# Editing a minibinder against glutathione peroxidase

Target, a glutathione peroxidase from Alphaproteobacteria: MIRLTRRSFASALAILPAATVLTRAGSAQAVPAFQFESIDGGQYDLSDWAGRPILVVNTASMCAYTPQYDQLQALHETYGPRGLVVLAVPSDDFAQEFDSEDEVAEFCDLNFNLTLPMTTITRVRSPDAHPFFAWLDQEYGVRPGWNFNKVLLGPDGRLVEHFGSATRPMGRRMRSRIESLLNT

Starting binder, 65 residues: DDDEDEILDALLDFLDDIQQALNDIYLDSISGDFSPREKRAFRRIIMAMENFLIDLADIIDEIQQ

The binder lays two helices across a site made mostly of loops. On the target, Ala64, Tyr65, Phe94 and Trp146 offer packing surfaces, Gly164 to Ala166 offer backbone hydrogen bonds, and Arg168, Arg172 and Arg173 form a positive flank.

Every structure and outcome here is computed rather than measured. Each mutant is compared with its parent, the best design up to that point.

## 1. Glu50Leu

Binder Glu50 rests against target Ala64 and hydrogen-bonds to Trp146. With leucine there, contact with the target should weaken, so the parent stays. The mutant cannot be placed reliably on the target, but a plausible cause is that leucine cannot supply the hydrogen bond.

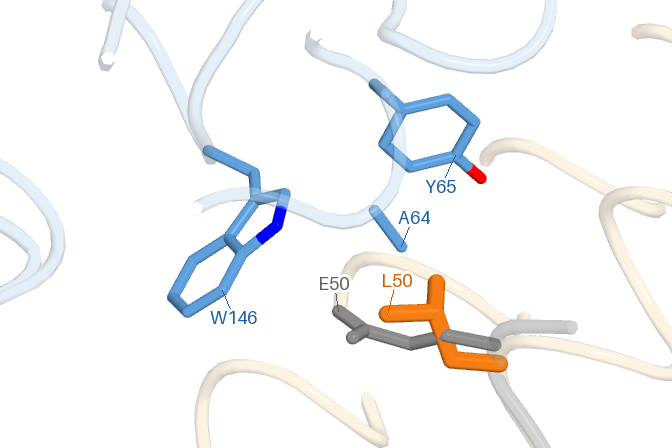
Glu50Leu, with the old side chain gray, the new one orange, and target Ala64, Tyr65 and Trp146 blue. The close-ups each come from a single predicted structure, whose polar contacts are dashed; some don't hold up in repeat predictions, and the text doesn't count them.

## 2. Gln19Tyr

Binder Gln19 lies against target Tyr65 and Trp146, hydrogen-bonding to the former. Gln19Tyr leaves the predicted hold looser and is dropped. No dependable pose emerges; the ring may be too bulky beside these aromatics.

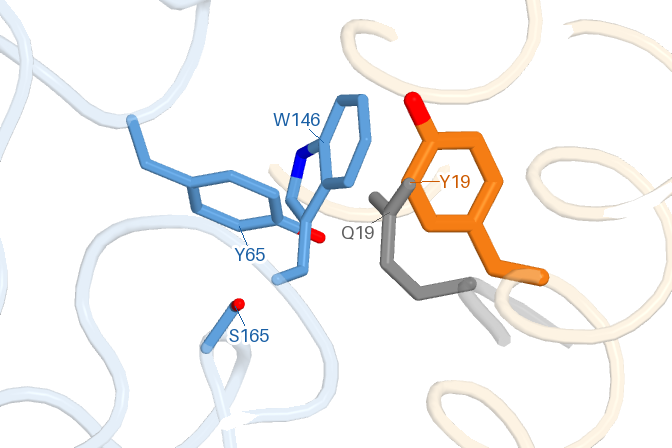
Gln19Tyr laid onto the parent's pose, with target Tyr65, Trp146 and Ser165.

## 3. Asp5Asn and Met47Phe

The binder is altered at Asp5, which forms a salt bridge with target Arg172, and at Met47, which has no lasting contact. Its predicted grip tightens greatly, and both edits carry forward.

Asn5 only grazes Arg172, while Phe47 settles on target Ala64. Binder Leu27 now reaches target Trp146 and binder Glu50 bonds to the Ala64 backbone, although binder Asp9 loses its bridge to Arg172. Added nonpolar packing may outweigh the lost charge pairing, but neither edit is tested alone.

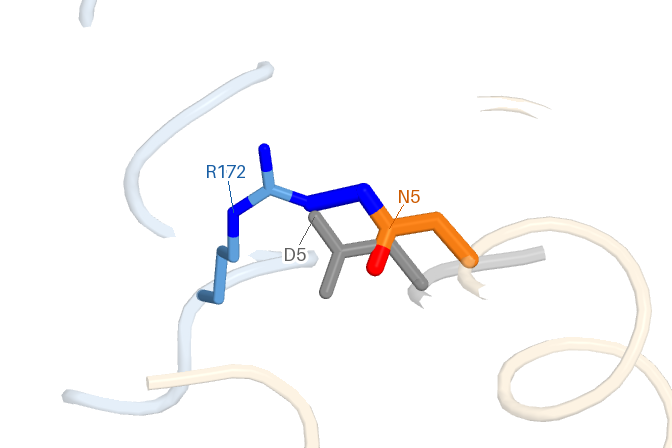
Asp5Asn beside target Arg172.

## 4. Ile54Val

Binder Ile54 sits on target Ala64 and Tyr65. When Ile54Val is applied, contact should weaken, and the parent stays. Valine keeps these partners, but other contacts shift, with binder Leu27 leaving target Phe94 and Trp146. The shorter side chain probably fills the space less well.

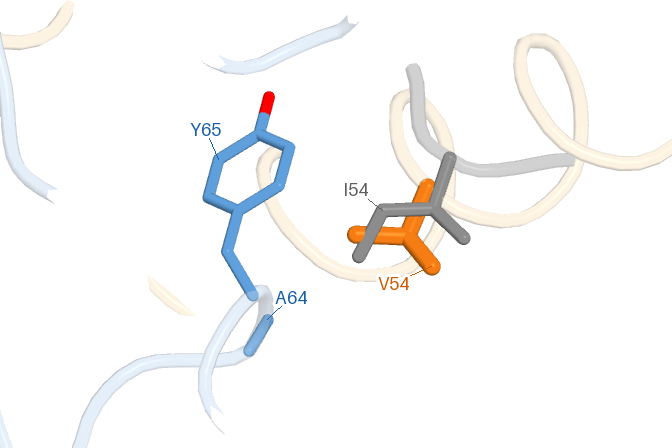
Ile54Val with target Ala64 and Tyr65.

## 5. Phe47Tyr, Asn51Trp and Asp58Trp

Binder Phe47 leans on target Ala64, binder Asn51 brushes it, and binder Asp58 pairs with target Arg168. These edits leave the modelled hold far looser and are discarded. Tyr47 has no stable contact, Trp51 meets Ala64, and Trp58 lies against Arg168 without a salt bridge. Added bulk and lost charge could both contribute.

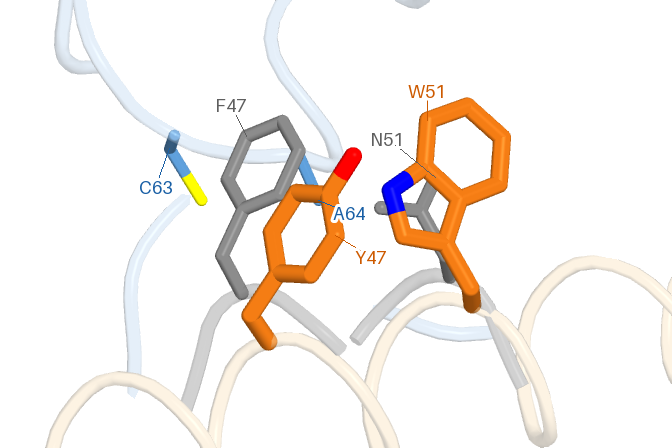
Phe47Tyr and Asn51Trp with target Cys63 and Ala64.

## 6. Asn23Gly

This edit removes a binder side chain that bonds to the backbone of target Gly145 and touches Trp146. The predicted grip tightens, and Gly23 joins the parent.

Glycine hardly reaches Trp146, but binder Glu50 now packs against that ring and bonds to target Gln96, and binder Asp9 regains its bridge to target Arg172. Clearing this spot may let the helices seat better, repaying the lost hydrogen bond.

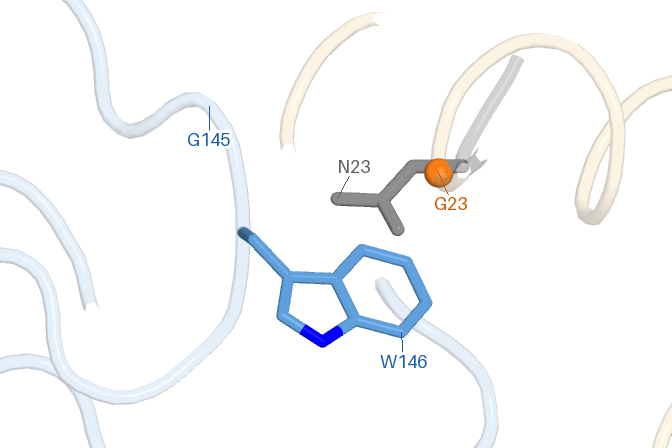
Asn23Gly with target Gly145 and Trp146.

## 7. Ala57Phe

Binder Ala57 touches target Ala166. With phenylalanine there, contact should weaken, so alanine stays. The ring adds target Tyr65 as a partner, but binder Leu15 leaves Ala166, binder Asp16 loses its bond to target Gly164, and binder Gln64 leaves target Arg172. The bulk seems to displace its neighbours.

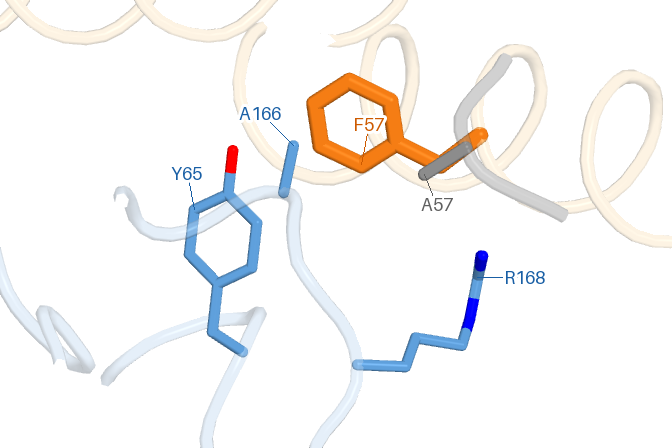
Ala57Phe with target Tyr65, Ala166 and Arg168.

## 8. Phe14Val, Gln20Val and Asp24Glu

Binder Phe14 has no regular target partner, binder Gln20 lies on target Gly145, and binder Asp24 skims target Arg125. The edits leave the predicted hold tighter, and all three carry forward.

Val20 still covers Gly145, Val14 and Glu24 make no lasting contact, and binder Tyr26 gains a hydrogen bond to the backbone of target Ala95. Compact valine may suit the loop, but the credit cannot be assigned to one edit.

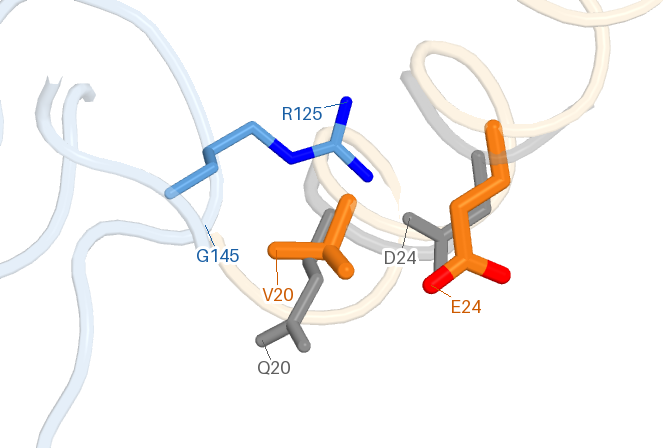
Gln20Val and Asp24Glu with target Arg125 and Gly145.

## 9. Phe47Met and Glu50Asp

The binder is altered at Phe47, which covers target Cys63 and Ala64, and at Glu50, which bonds to target Gln96, Trp146 and the Ala64 backbone. Its computed grip loosens, and the parent stays. Met47 touches only Ala64, and Asp50 hydrogen-bonds only to Trp146. Aspartate is probably too short to span the site, though losing the ring may also matter.

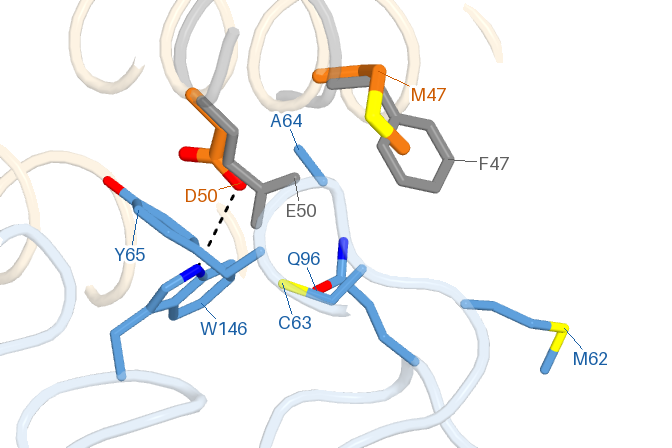
Glu50Asp and Phe47Met with target Cys63, Ala64, Gln96 and Trp146.

## 10. Asp9Asn, Ala21Ser and Ile46Asn

Binder Asp9 pairs with target Arg172 and touches Arg173, binder Ala21 has no steady partner, and binder Ile46 meets target Trp146. With these edits, contact should persist about unchanged, so the parent stays. Asn9 keeps only Arg173, Ser21 remains free, and Asn46 grazes target Gln96 and Trp146. The salt bridge and the isoleucine packing appear dispensable.

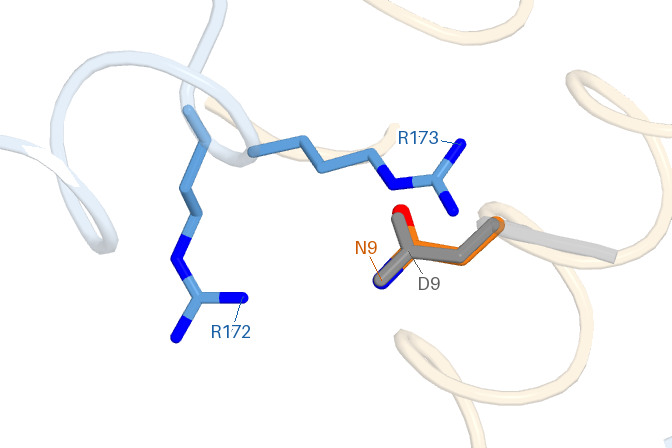
Asp9Asn with target Arg172 and Arg173.

## 11. Asp9Lys, Leu12Asp and Gly23Val

Binder Asp9 bridges to target Arg172, binder Leu12 rests on target Ala166, and binder Gly23 just reaches target Trp146. The edits leave the predicted hold far looser and are dropped.

Lys9 puts positive charge beside target Arg173, which now pairs with Asp12 instead of binder Asp13, while Val23 presses on Trp146. Repulsion and renewed crowding at position 23 are both plausible causes.

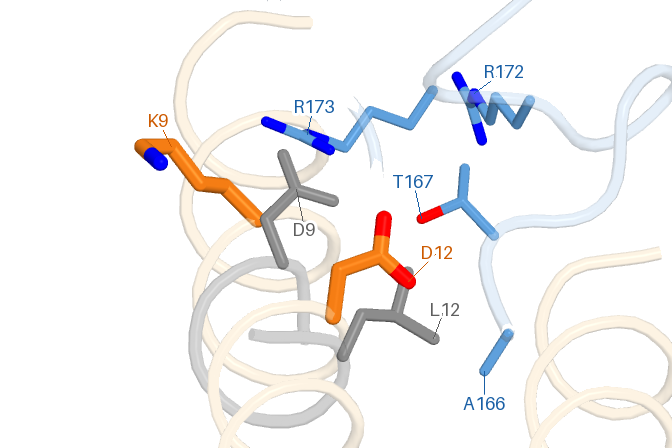
Asp9Lys and Leu12Asp with target Ala166, Thr167, Arg172 and Arg173.

## 12. Ala21Ser and Ile46Asn

The binder is altered at Ala21, off the interface, and Ile46, against target Trp146. Its expected grip is about as it was, and neither edit is kept. Asn46 again only skims target Gln96 and Trp146. Comparison with mutant 10 suggests that Asp9Asn matters little.

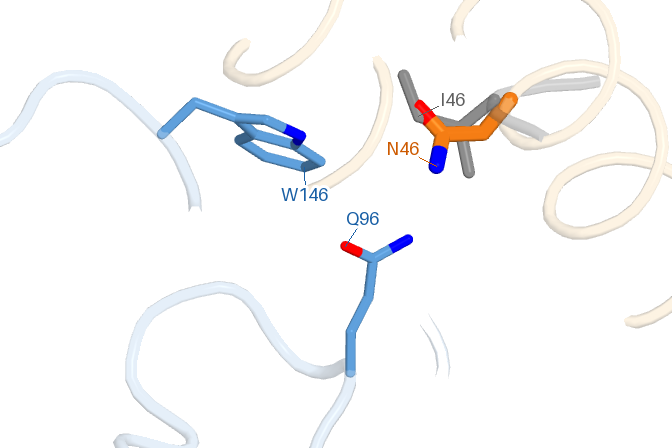
Ile46Asn with target Gln96 and Trp146.

## 13. Gln19Phe and Gln64Arg

Binder Gln19 bonds to target Tyr65 and touches Trp146, while binder Gln64 lies on target Arg172. When both edits are applied, contact should weaken, so the parent stays. Phe19 keeps Trp146 but loses Tyr65, and Arg64 scarcely reaches target Arg172 and Arg173. The missing hydrogen bond, like charges or both may be responsible.

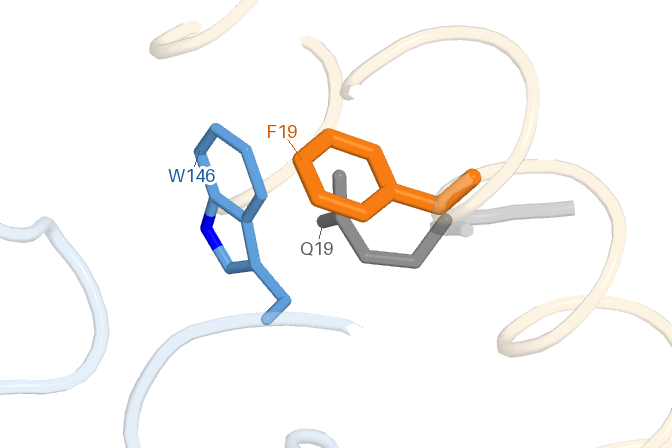
Gln19Phe by target Trp146, with the parent laid onto the new pose.

## 14. Ser31Ala

Binder Ser31 has no lasting target contact. Ser31Ala leaves the modelled hold much as it was and is not kept. Alanine finds no partner either, which probably explains the indifference.

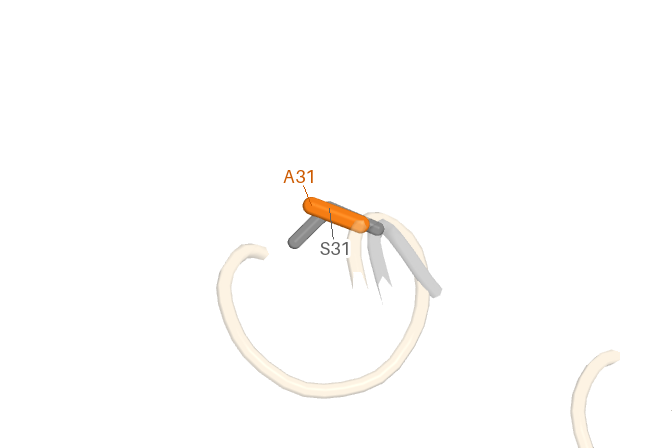
Ser31Ala, with no target residue near enough to draw.

## 15. Asn5Tyr and Leu27Tyr

The binder is altered at Asn5, which in this parent hydrogen-bonds to target Arg172, and at Leu27, which sits against target Phe94 and Trp146. Its predicted grip loosens, and the parent stays. Tyr5 touches Arg172 without the bond, and Tyr27 leaves the aromatics, merely brushing target Asp93. Either loss could account for the result.

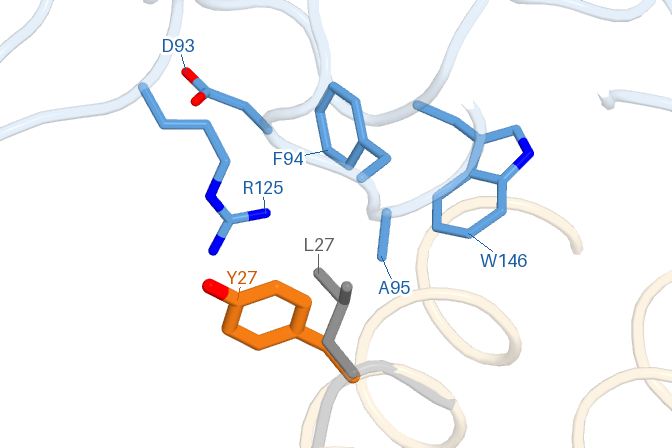
Leu27Tyr with target Asp93, Phe94, Ala95, Arg125 and Trp146.

## 16. Leu12Trp and Glu50Tyr

Binder Leu12 touches target Ala166, and binder Glu50 engages target Ala64, Tyr65, Gln96 and Trp146. With these edits, contact should weaken sharply, so both are discarded. Trp12 lies on target Thr167 and Arg173 instead, and binder Asn5 and Asp9 lose their bonds to target Arg172. Tyr50 keeps Ala64 and Tyr65 but gives up Gln96 and Trp146. The large rings may disturb both regions.

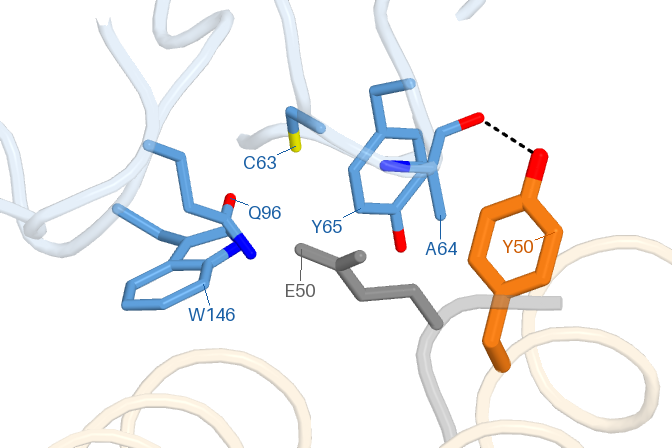
Glu50Tyr with target Cys63, Ala64, Tyr65, Gln96 and Trp146.

## 17. Ala21Ser

Binder Ala21 lies outside the interface. Ala21Ser alone leaves the predicted hold about as it was, and the parent stays. Serine also makes no steady contact, in line with mutants 10 and 12.

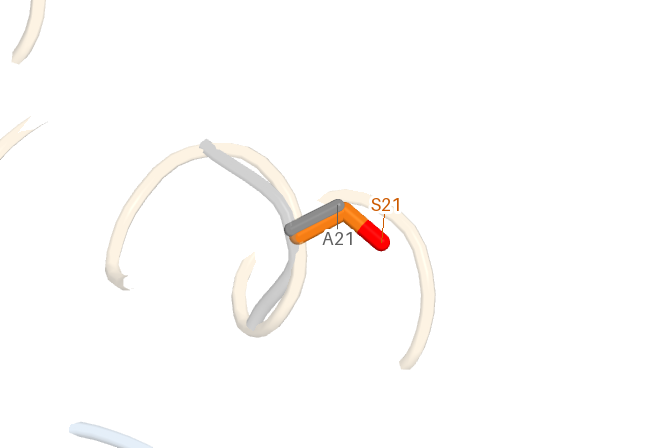
Ala21Ser, with no target residue close enough to show.

## 18. Asp9Glu, Gln19Asn and Glu50Gly

The binder is altered at Asp9, paired with target Arg172; Gln19, bonded to target Tyr65; and Glu50, bonded to target Ala64, Gln96 and Trp146. Its computed grip loosens greatly, and the parent stays. Glu9 touches only target Arg173, Asn19 keeps only Trp146, and Gly50 hardly meets Ala64 and Tyr65. The lost hydrogen bonds are a likely cause, though the edits' effects cannot be separated.

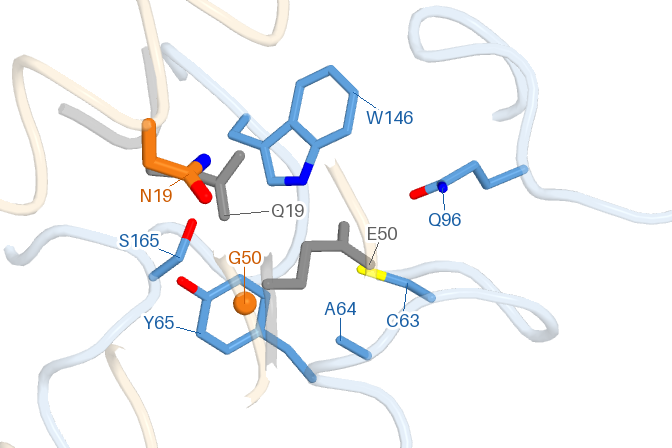
Glu50Gly and Gln19Asn with target Ala64, Tyr65, Gln96 and Trp146.

## What the target wants

The best design is mutant 8, predicted to bind far better than the start. It carries Asp5Asn, Phe14Val, Gln20Val, Asn23Gly, Asp24Glu and Met47Phe.

Final binder: DDDENEILDALLDVLDDIQVALGEIYLDSISGDFSPREKRAFRRIIFAMENFLIDLADIIDEIQQ

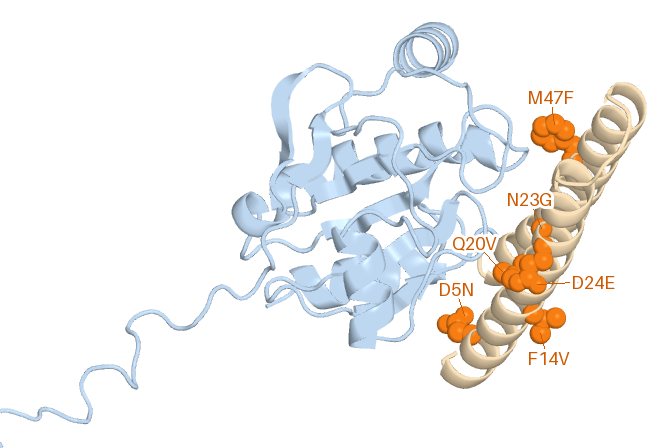
The final complex, with the target pale blue, the binder pale orange and side chains that differ from the start as orange spheres.

The predictions favor long polar side chains at the centre of the interface: binder Glu50 reaching target Ala64, Gln96 and Trp146, and binder Gln19 reaching target Tyr65. Every mutant that replaces either fares worse. Around them, the predictions favor nonpolar packing from binder Ile54 on target Ala64 and Tyr65. Combined edits suggest the same for binder Phe47 on target Cys63 and Ala64, and binder Leu27 on target Phe94 and Trp146. Small residues suit binder positions 23 and 57, facing target Trp146 and Ala166.

Binder Asp16 bonds to the backbone of target Gly164 to Ala166, and binder Asp13, Asp58 and Asp61 pair with the target's arginines, though none of these is tested alone. Binder positions 9 and 46 tolerate asparagine, and 21 and 31 tolerate small swaps.

The predictions argue against aromatic rings at binder positions 19 and 57, against shortening Ile54 and, less certainly, against positive charge facing the target's arginines.